The target was a DUF2147 domain-containing protein from Hyphomicrobiales, possibly a single domain of a longer chain. Its site lay on strands and loops near the C-terminus, where hydrophobic side chains sat beside lysines.

Target sequence: MIRRVFGAALAAGLMTASMAAAASPDGKWLTESGKTQVQIAPCGSNYCGTIVWQKTPSNDVKNPDAAKRSRPLVGTEMLSDLSADGDNAWKGKLYNFENGKTYTGKMELTDANTLKLSGCIMGGVICKSQTWRRTK

Starting minibinder, 77 residues: EDFERAVLEKLREAFDRVRRARGLSEGARIESPGFREALREILKSFSPEERRVAFRYLSGVDESLLDDPELRRVVEQ

A model of the two together, with the target as the first chain:
């Protein structure tokens, strides 16, 4: 168990409840719109994220590869190759199934249950961000 | 394809100049209040064809740009 105990029992404490000592992006996350859940897990030395639930199931109809357009979005990798980029931050690729484009993805844990996701274009000059919430 | 790439590079350079002029290390956030204002001013220096290409590309990043009447007016001039 990684410990991050602050404040409570300086001495001897059994502190308990204390705090998340370190947070990981591993787990299941609900997108800002509430319409998609993504499972983030290790993939090699990086993290990757796969769509595991949609409020309204649909196919990958905007994919640039026509052969993939009839495949369900559930099971599709949305985040790939997320490697460490500072404390509680990662950088990799973000696939946007709504337009079929892949962006530079940036991901930061702002607390143990809150993830800031950004998709960036033009080498990071223009970005769009969302907040995802951990579900379990 | 070559035209689209040139337009996107011109757009990138314009936003990068705005970022440097403001002393910011982060890229412009498309959801920020000042982004739309900067984009309208930048597009005024573009040709009509360039504006349509830039607008179509950015709308693919954030579709809410399609619903901005001031931005549409600049693009359609």
């Amino acid at each position: 168990m990684i410990r991050r105990v602050f404040g409570a029992a300086l001495a001897a404490g059994l502190m308990t409840a204390s705090m998340a000592a370190a947070a990981s992006p591993d787990g299941k996350w609900l997108t800002e719109s509430g319409k998609t859940q993504v499972q983030i897990a290790p993939c090699g030395s990086n993290y990757c994220g796969t769509i595991v639930w949609q409020k309204t199931p649909s196919n990958d109809v905007k994919n640039p590869d026509a052969a993939k357009r009839s495949r369900p979005l559930v099971g599709t990798e949305m985040l790939s190759d997320l490697s460490a980029d500072g404390d509680n931050a990662w950088k990799g690729k973000l696939y946007n199934f709504e337009n079929g484009k892949t962006y530079t993805g940036k991901m930061e844990l702002t607390d143990a249950n809150t993830l800031k996701l950004s998709g960036c274009i033009m080498g990071g000059v223009i970005c769009k961000s969302q907040t995802w919430r951990r579900t379990k | 394809e070559d035209f689209e790439r040139a337009v996107l590079e011109k757009l990138r350079e314009a936003f990068d100049r705005v970022r440097r002029a403001r002393g910011l290390s982060e890229g412009a956030r498309i959801e920020s209040p000042g982004f739309r204002e900067a984009l309208r001013e930048i597009l005024k220096s573009f040709s009509p064809e360039e504006r349509r290409v830039a607008f179509r590309y950015l709308s693919g990043v954030d579709e809410s740009l399609l619903d901005d009447p001031e931005l549409r007016r600049v693009v359609e001039q």

Nothing was measured at the bench, and all structures and outcomes described here were computed. At the start, the binder's helices covered target I121, M122, V125 and I126, one of its loops paired with the backbone of target V125 and C127, and the end of its third helix approached target N99, Y103 and K128. Each step edited the best binder so far, called the baseline, and was compared with it.

The first step combined G27->P and A28->L in the pairing loop. G27 had only grazed target G124 and V125, while A28 made backbone hydrogen bonds with V125 and C127. Predicted affinity was higher, and both edits were kept. L28 preserved those bonds, P27 rested against target C127, and binder D16 replaced R12 against V125. Proline may have stiffened the loop, although the edits were not separated.

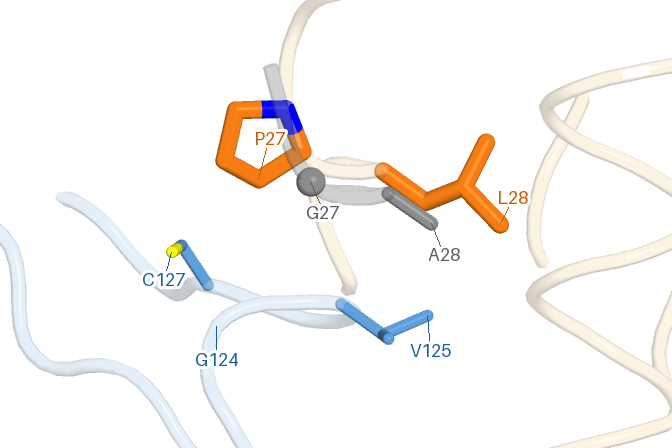
G27->P and A28->L, with old side chains in gray, new ones in orange, and target G124, V125 and C127 in blue. These views use one predicted model apiece and draw its polar contacts as dashes; only those that persist from model to model count as bonds in the text.

In the same loop, E31->H replaced a glutamate that was hydrogen-bonded to the backbone of target S129. The calculation disfavored it. H31 could not be placed reliably, so loss of that bond was only a possible cause.

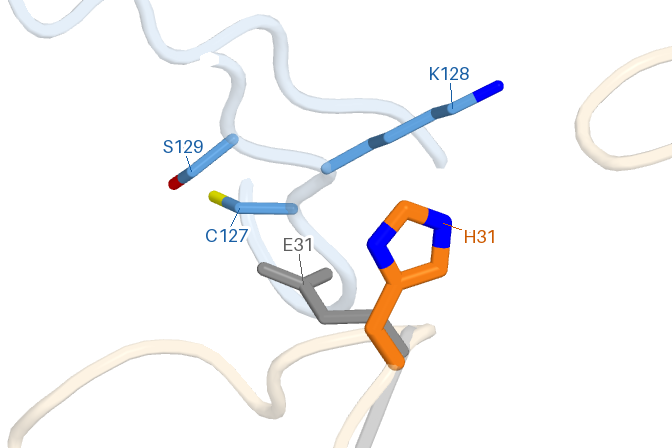
E31->H beside target C127, K128 and S129.

Next came L11->V with G60->I. L11, in the first helix, lay against target M122, and the backbone of G60, in the third, bonded to target N99. The variant was predicted to bind far more weakly and had no dependable bound geometry. A shorter reach toward M122, hydrophobic bulk near N99, or both could have been responsible.

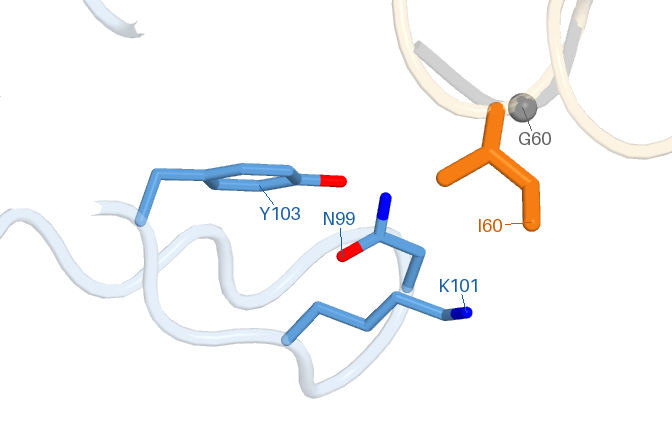
G60->I laid onto the earlier design's pose, with target N99, K101 and Y103.

F15->M exchanged the first-helix ring that covered target I126 for a flexible side chain. This was predicted to be neutral, and the baseline retained F15. Methionine still met I126, and binder L8 gained contact with target M122, suggesting that hydrophobic cover mattered more than aromaticity.

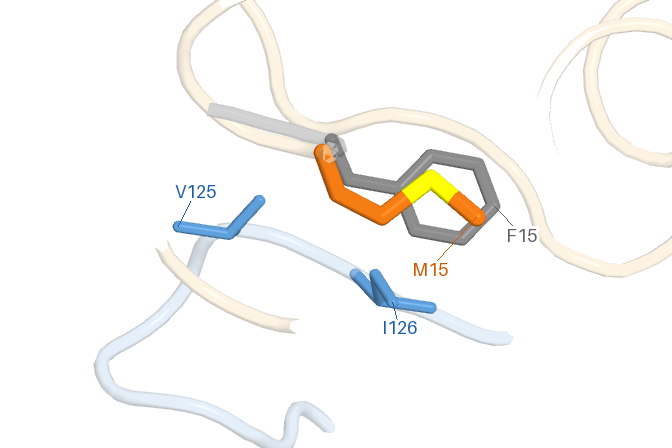
F15->M near target V125 and I126.

I30->D and D62->E altered two loops together. I30 lay against target I126 and K128 and paired with the backbone of C127, while D62 formed a salt bridge with K128. Predicted affinity was much lower, and the binder's placement became uncertain. A charge beside hydrophobic I126 seemed the likelier cause, though this step did not isolate it.

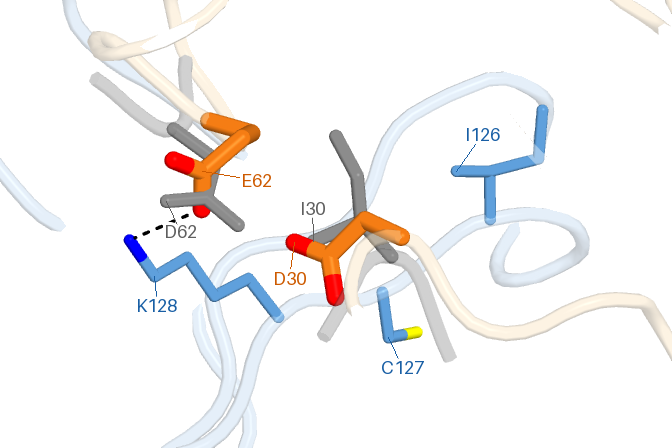
I30->D and D62->E with target I126, C127 and K128.

G60->D added an acidic side chain where glycine had offered only a backbone hydrogen bond to target N99. The edit was predicted to boost binding and entered the baseline. D60 kept the bond, packed against N99 and formed a salt bridge with target K101, which probably explained the gain.

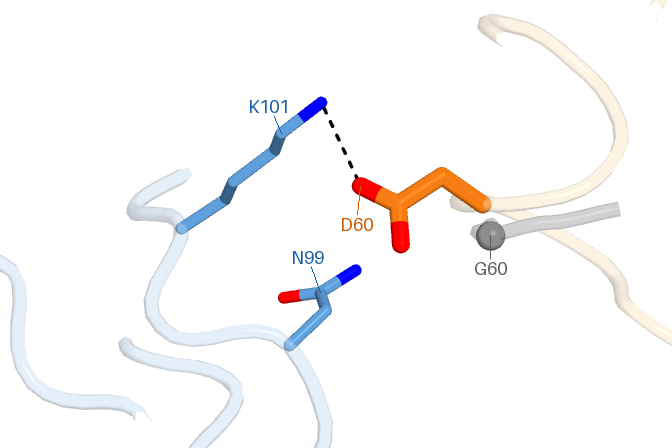
G60->D beside target N99 and K101.

I30->E was then made alone, replacing the isoleucine that touched target I126 and K128 and bonded to C127. It was predicted to be strongly deleterious, and no reliable complex emerged. Any attraction to K128 apparently could not repay the cost of removing water from a carboxylate next to I126.

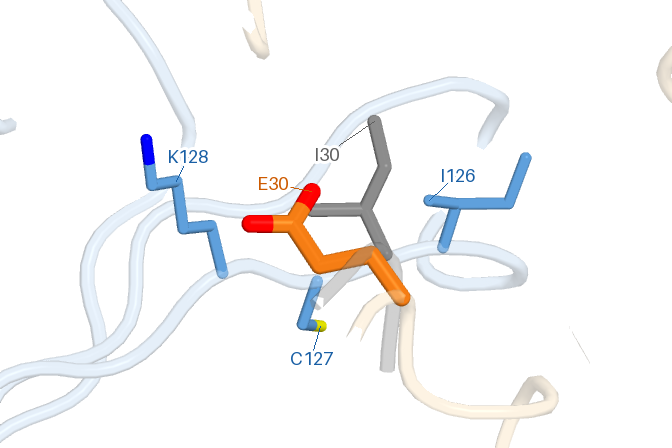
I30->E laid onto the earlier design's pose, with target I126, C127 and K128.

P27->K replaced the loop proline resting on target C127. The design was predicted to bind more weakly, even though lysine reached both C120 and C127 of the target. The contacts did not explain this, but the loop may have lost useful rigidity.

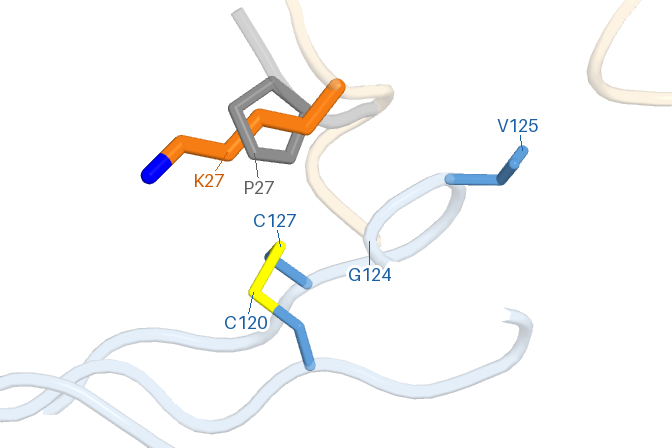
P27->K with target C120, G124, V125 and C127.

L11->A and F15->Q changed first-helix residues that covered target M122 and I126, respectively. The pair was heavily disfavored by the calculation, which left the binding mode unresolved. Shortening one side chain and making the other polar presumably removed too much hydrophobic surface.

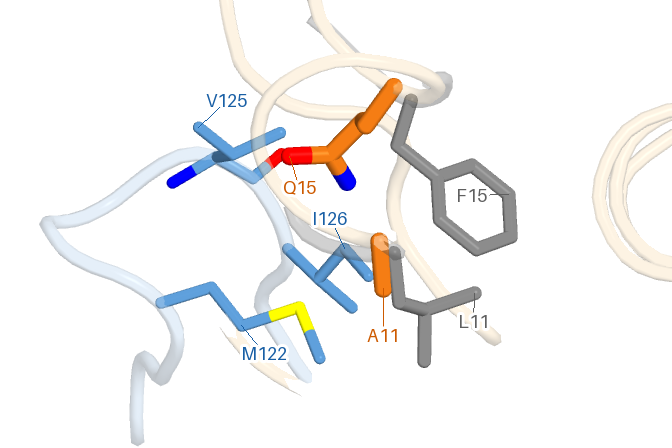
L11->A and F15->Q laid onto the earlier design's pose, with target M122, V125 and I126.

Another step paired R56->D with D62->S. R56, in the third helix, had no persistent target partner, whereas D62 was salt-bridged to target K128. Together they were predicted to diminish binding. Neither new residue engaged the target consistently. The lost bridge was a plausible reason, although the charge reversal at position 56 could have contributed.

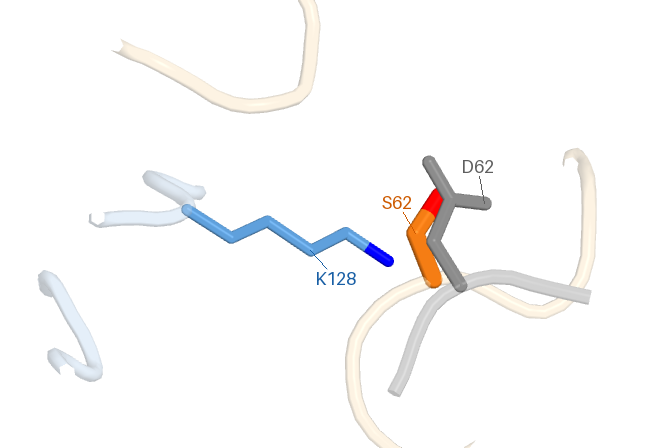
D62->S near target K128.

D60->L substituted a similarly sized hydrocarbon for the aspartate that engaged target N99 and K101. Predicted affinity was far lower, with no trustworthy placement of the binder. As with the earlier variant containing I60, the result suggested that this polar edge tolerated branched hydrophobic side chains poorly.

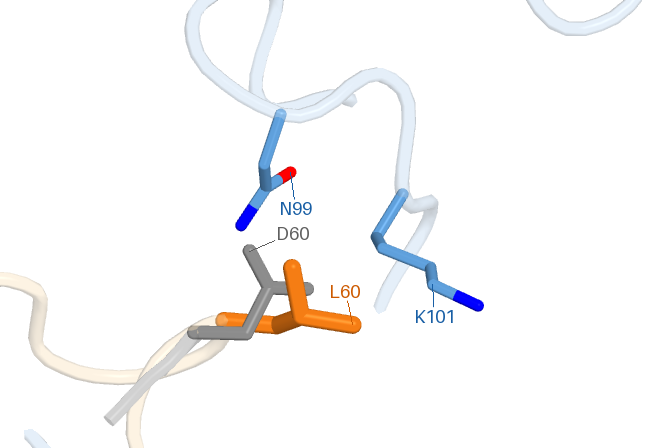
D60->L beside target N99 and K101.

In the second helix, F35->E replaced another ring lying against target I126. The variant was predicted to bind much more weakly, and its contacts could not be assigned. Charge probably disrupted the hydrophobic cluster around I126, and perhaps the binder's own core.

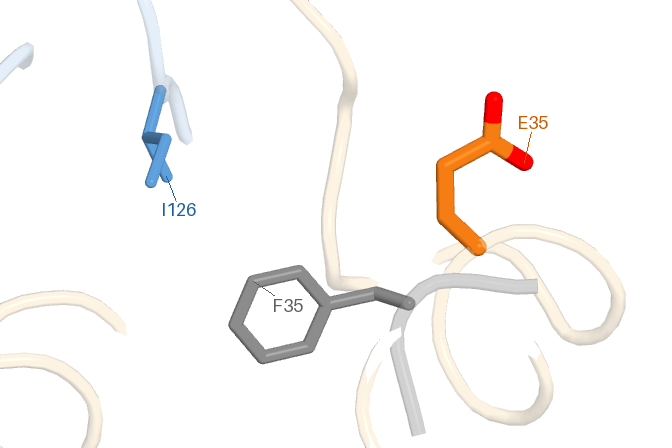
F35->E next to target I126.

D62->F put an aromatic ring in place of the acidic partner of target K128. This edit was predicted to be deleterious. F62 touched target I121, I126 and K128, and the backbone of binder V61 gained a bond to target Y103, but the salt bridge disappeared and binder I30 lost contact with I126. The new packing seemingly did not offset those losses.

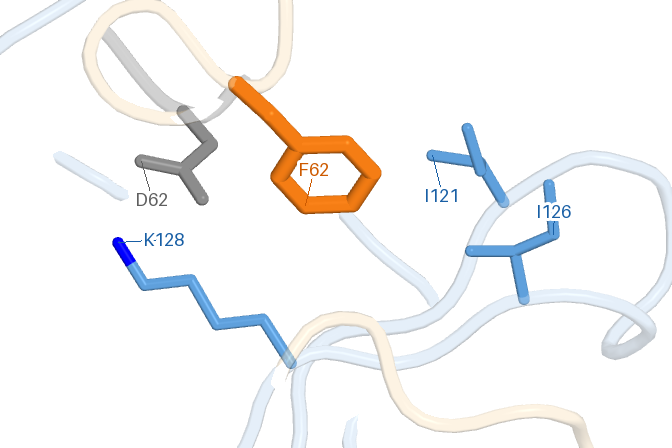
D62->F with target I121, I126 and K128.

D16->H accompanied F35->V, at helical positions that contacted target V125 and I126, respectively. Predicted affinity was lower. H16 still met V125, and the backbone of binder D60 gained a bond to target Y103, but V35 scarcely reached I126. Thinner cover of I126 was the likelier cause, although neither edit was tested alone.

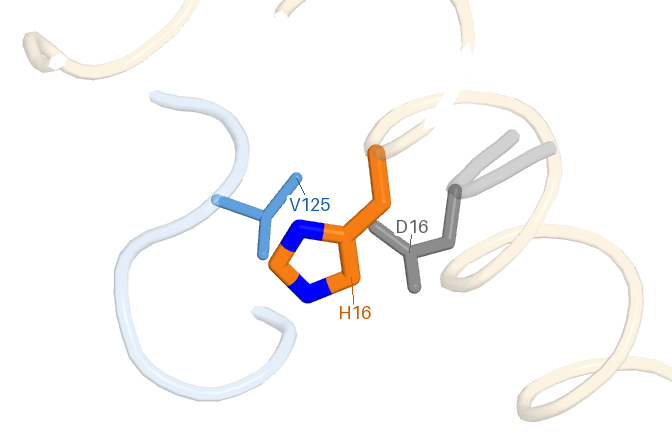
D16->H beside target V125.

E31->Q was combined with E63->P. E31 bonded to the backbone of target S129, while E63, in the fourth helix, had no lasting target contact. The calculation favored the pair, and both were carried forward. Q31 kept the S129 bond and packed against target K128, which P63 brushed and the backbone of binder V61 now hydrogen-bonded. Either edit might have improved the fit around this lysine.

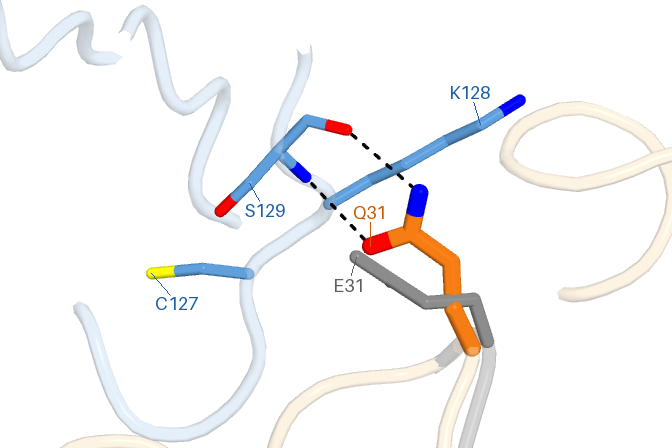
E31->Q with target C127, K128 and S129.

V61->F enlarged the third-helix residue that touched target Y103 and I121 and bonded through its backbone to K128. The design was predicted to bind more tightly and became the baseline. The backbone bond was no longer seen, but F61 retained both packing partners and added target G119, C120, C127 and K128. The ring appeared to fill space across the strands that valine had left open.

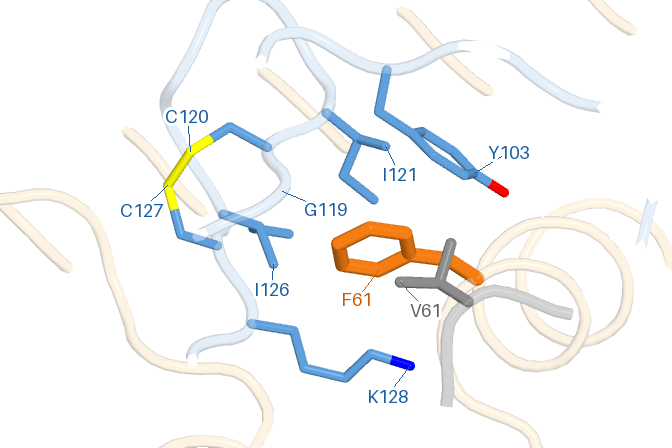
V61->F among target Y103, G119, C120, I121, I126, C127 and K128.

D62->E, now made alone, lengthened an aspartate that by this stage leaned on target K128 without a salt bridge. Predicted affinity was essentially unchanged, so D62 stayed. E62 formed the bridge and binder D16 packed against target V125, yet these contacts brought no clear advantage. Either acid seemed acceptable, which pointed further toward I30->D as the cause of the earlier paired result.

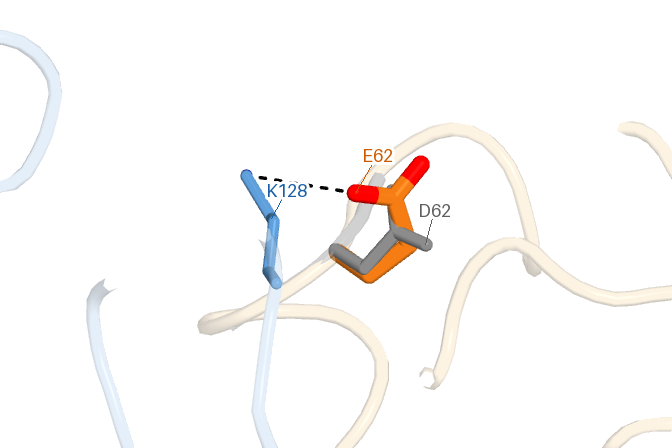
D62->E near target K128.

D16->A and I30->A trimmed two side chains. D16 only skimmed target V125, whereas I30 packed against target I126 and K128 and paired with C127. The combination was predicted to diminish binding. A16 remained marginal, A30 kept only the backbone bond, and binder P27 lost contact with target G124. Backbone pairing alone was probably insufficient at position 30.

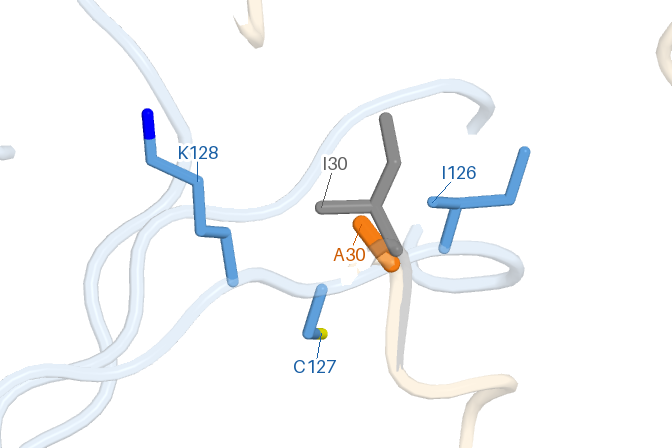
I30->A with target I126, C127 and K128.

L28->F and I30->Y introduced two rings into the pairing loop, where L28 bonded to the backbone of target V125 and C127, and I30 engaged I126, C127 and K128. The calculation disfavored this variant. Those contacts survived and F28 added packing against I126, but binder F61 lost touch with C127. Crowding by either ring was a possible explanation.

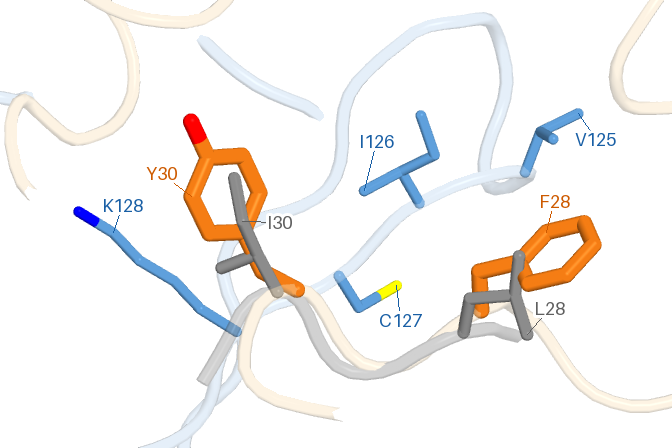
L28->F and I30->Y beside target V125, I126, C127 and K128.

The best design overall was therefore the baseline established by V61->F, which also carried G27->P, A28->L, E31->Q, G60->D and E63->P. Its predicted affinity was far higher than that of the starting binder, and its interface was modelled with confidence.

Final sequence: EDFERAVLEKLREAFDRVRRARGLSEPLRIQSPGFREALREILKSFSPEERRVAFRYLSDFDPSLLDDPELRRVVEQ

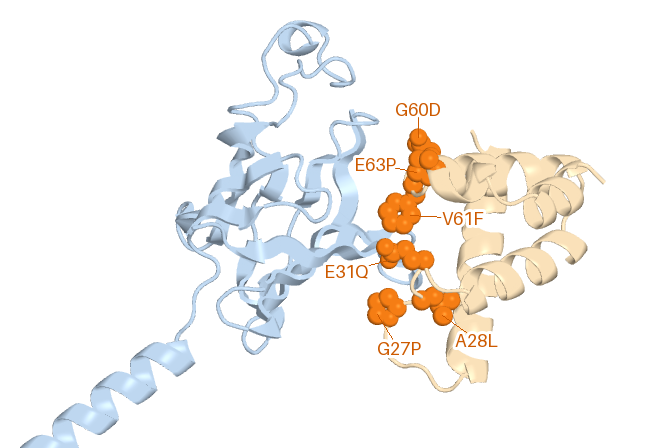
The whole final complex, with the target in pale blue, the binder in pale orange, and side chains that differ from the start as orange spheres.

Taken together, the predictions favored a binder that paired with the backbone of target V125 and C127 through positions 28 and 30, with proline preferred at 27, and surrounded that pairing with fitted hydrophobic side chains. Target I126 was best covered by isoleucine at binder position 30, phenylalanine at 35, and phenylalanine or methionine at 15. Binder L11 and Y57 covered target M122, although Y57 was never varied, and phenylalanine at 61 spanned the strands from target Y103 to K128.

At the polar rim, the predictions favored aspartate at 60 for target K101, either acid at 62 for K128, and glutamine at 31 for the S129 backbone, the last tested only alongside proline at 63. They argued most strongly against acids at 30 or 35, branched hydrophobic residues at 60, and stripping hydrophobic surface from 11 and 15 together. Added bulk was favored where it appeared to fill open space, and disfavored where it displaced a neighbor's packing.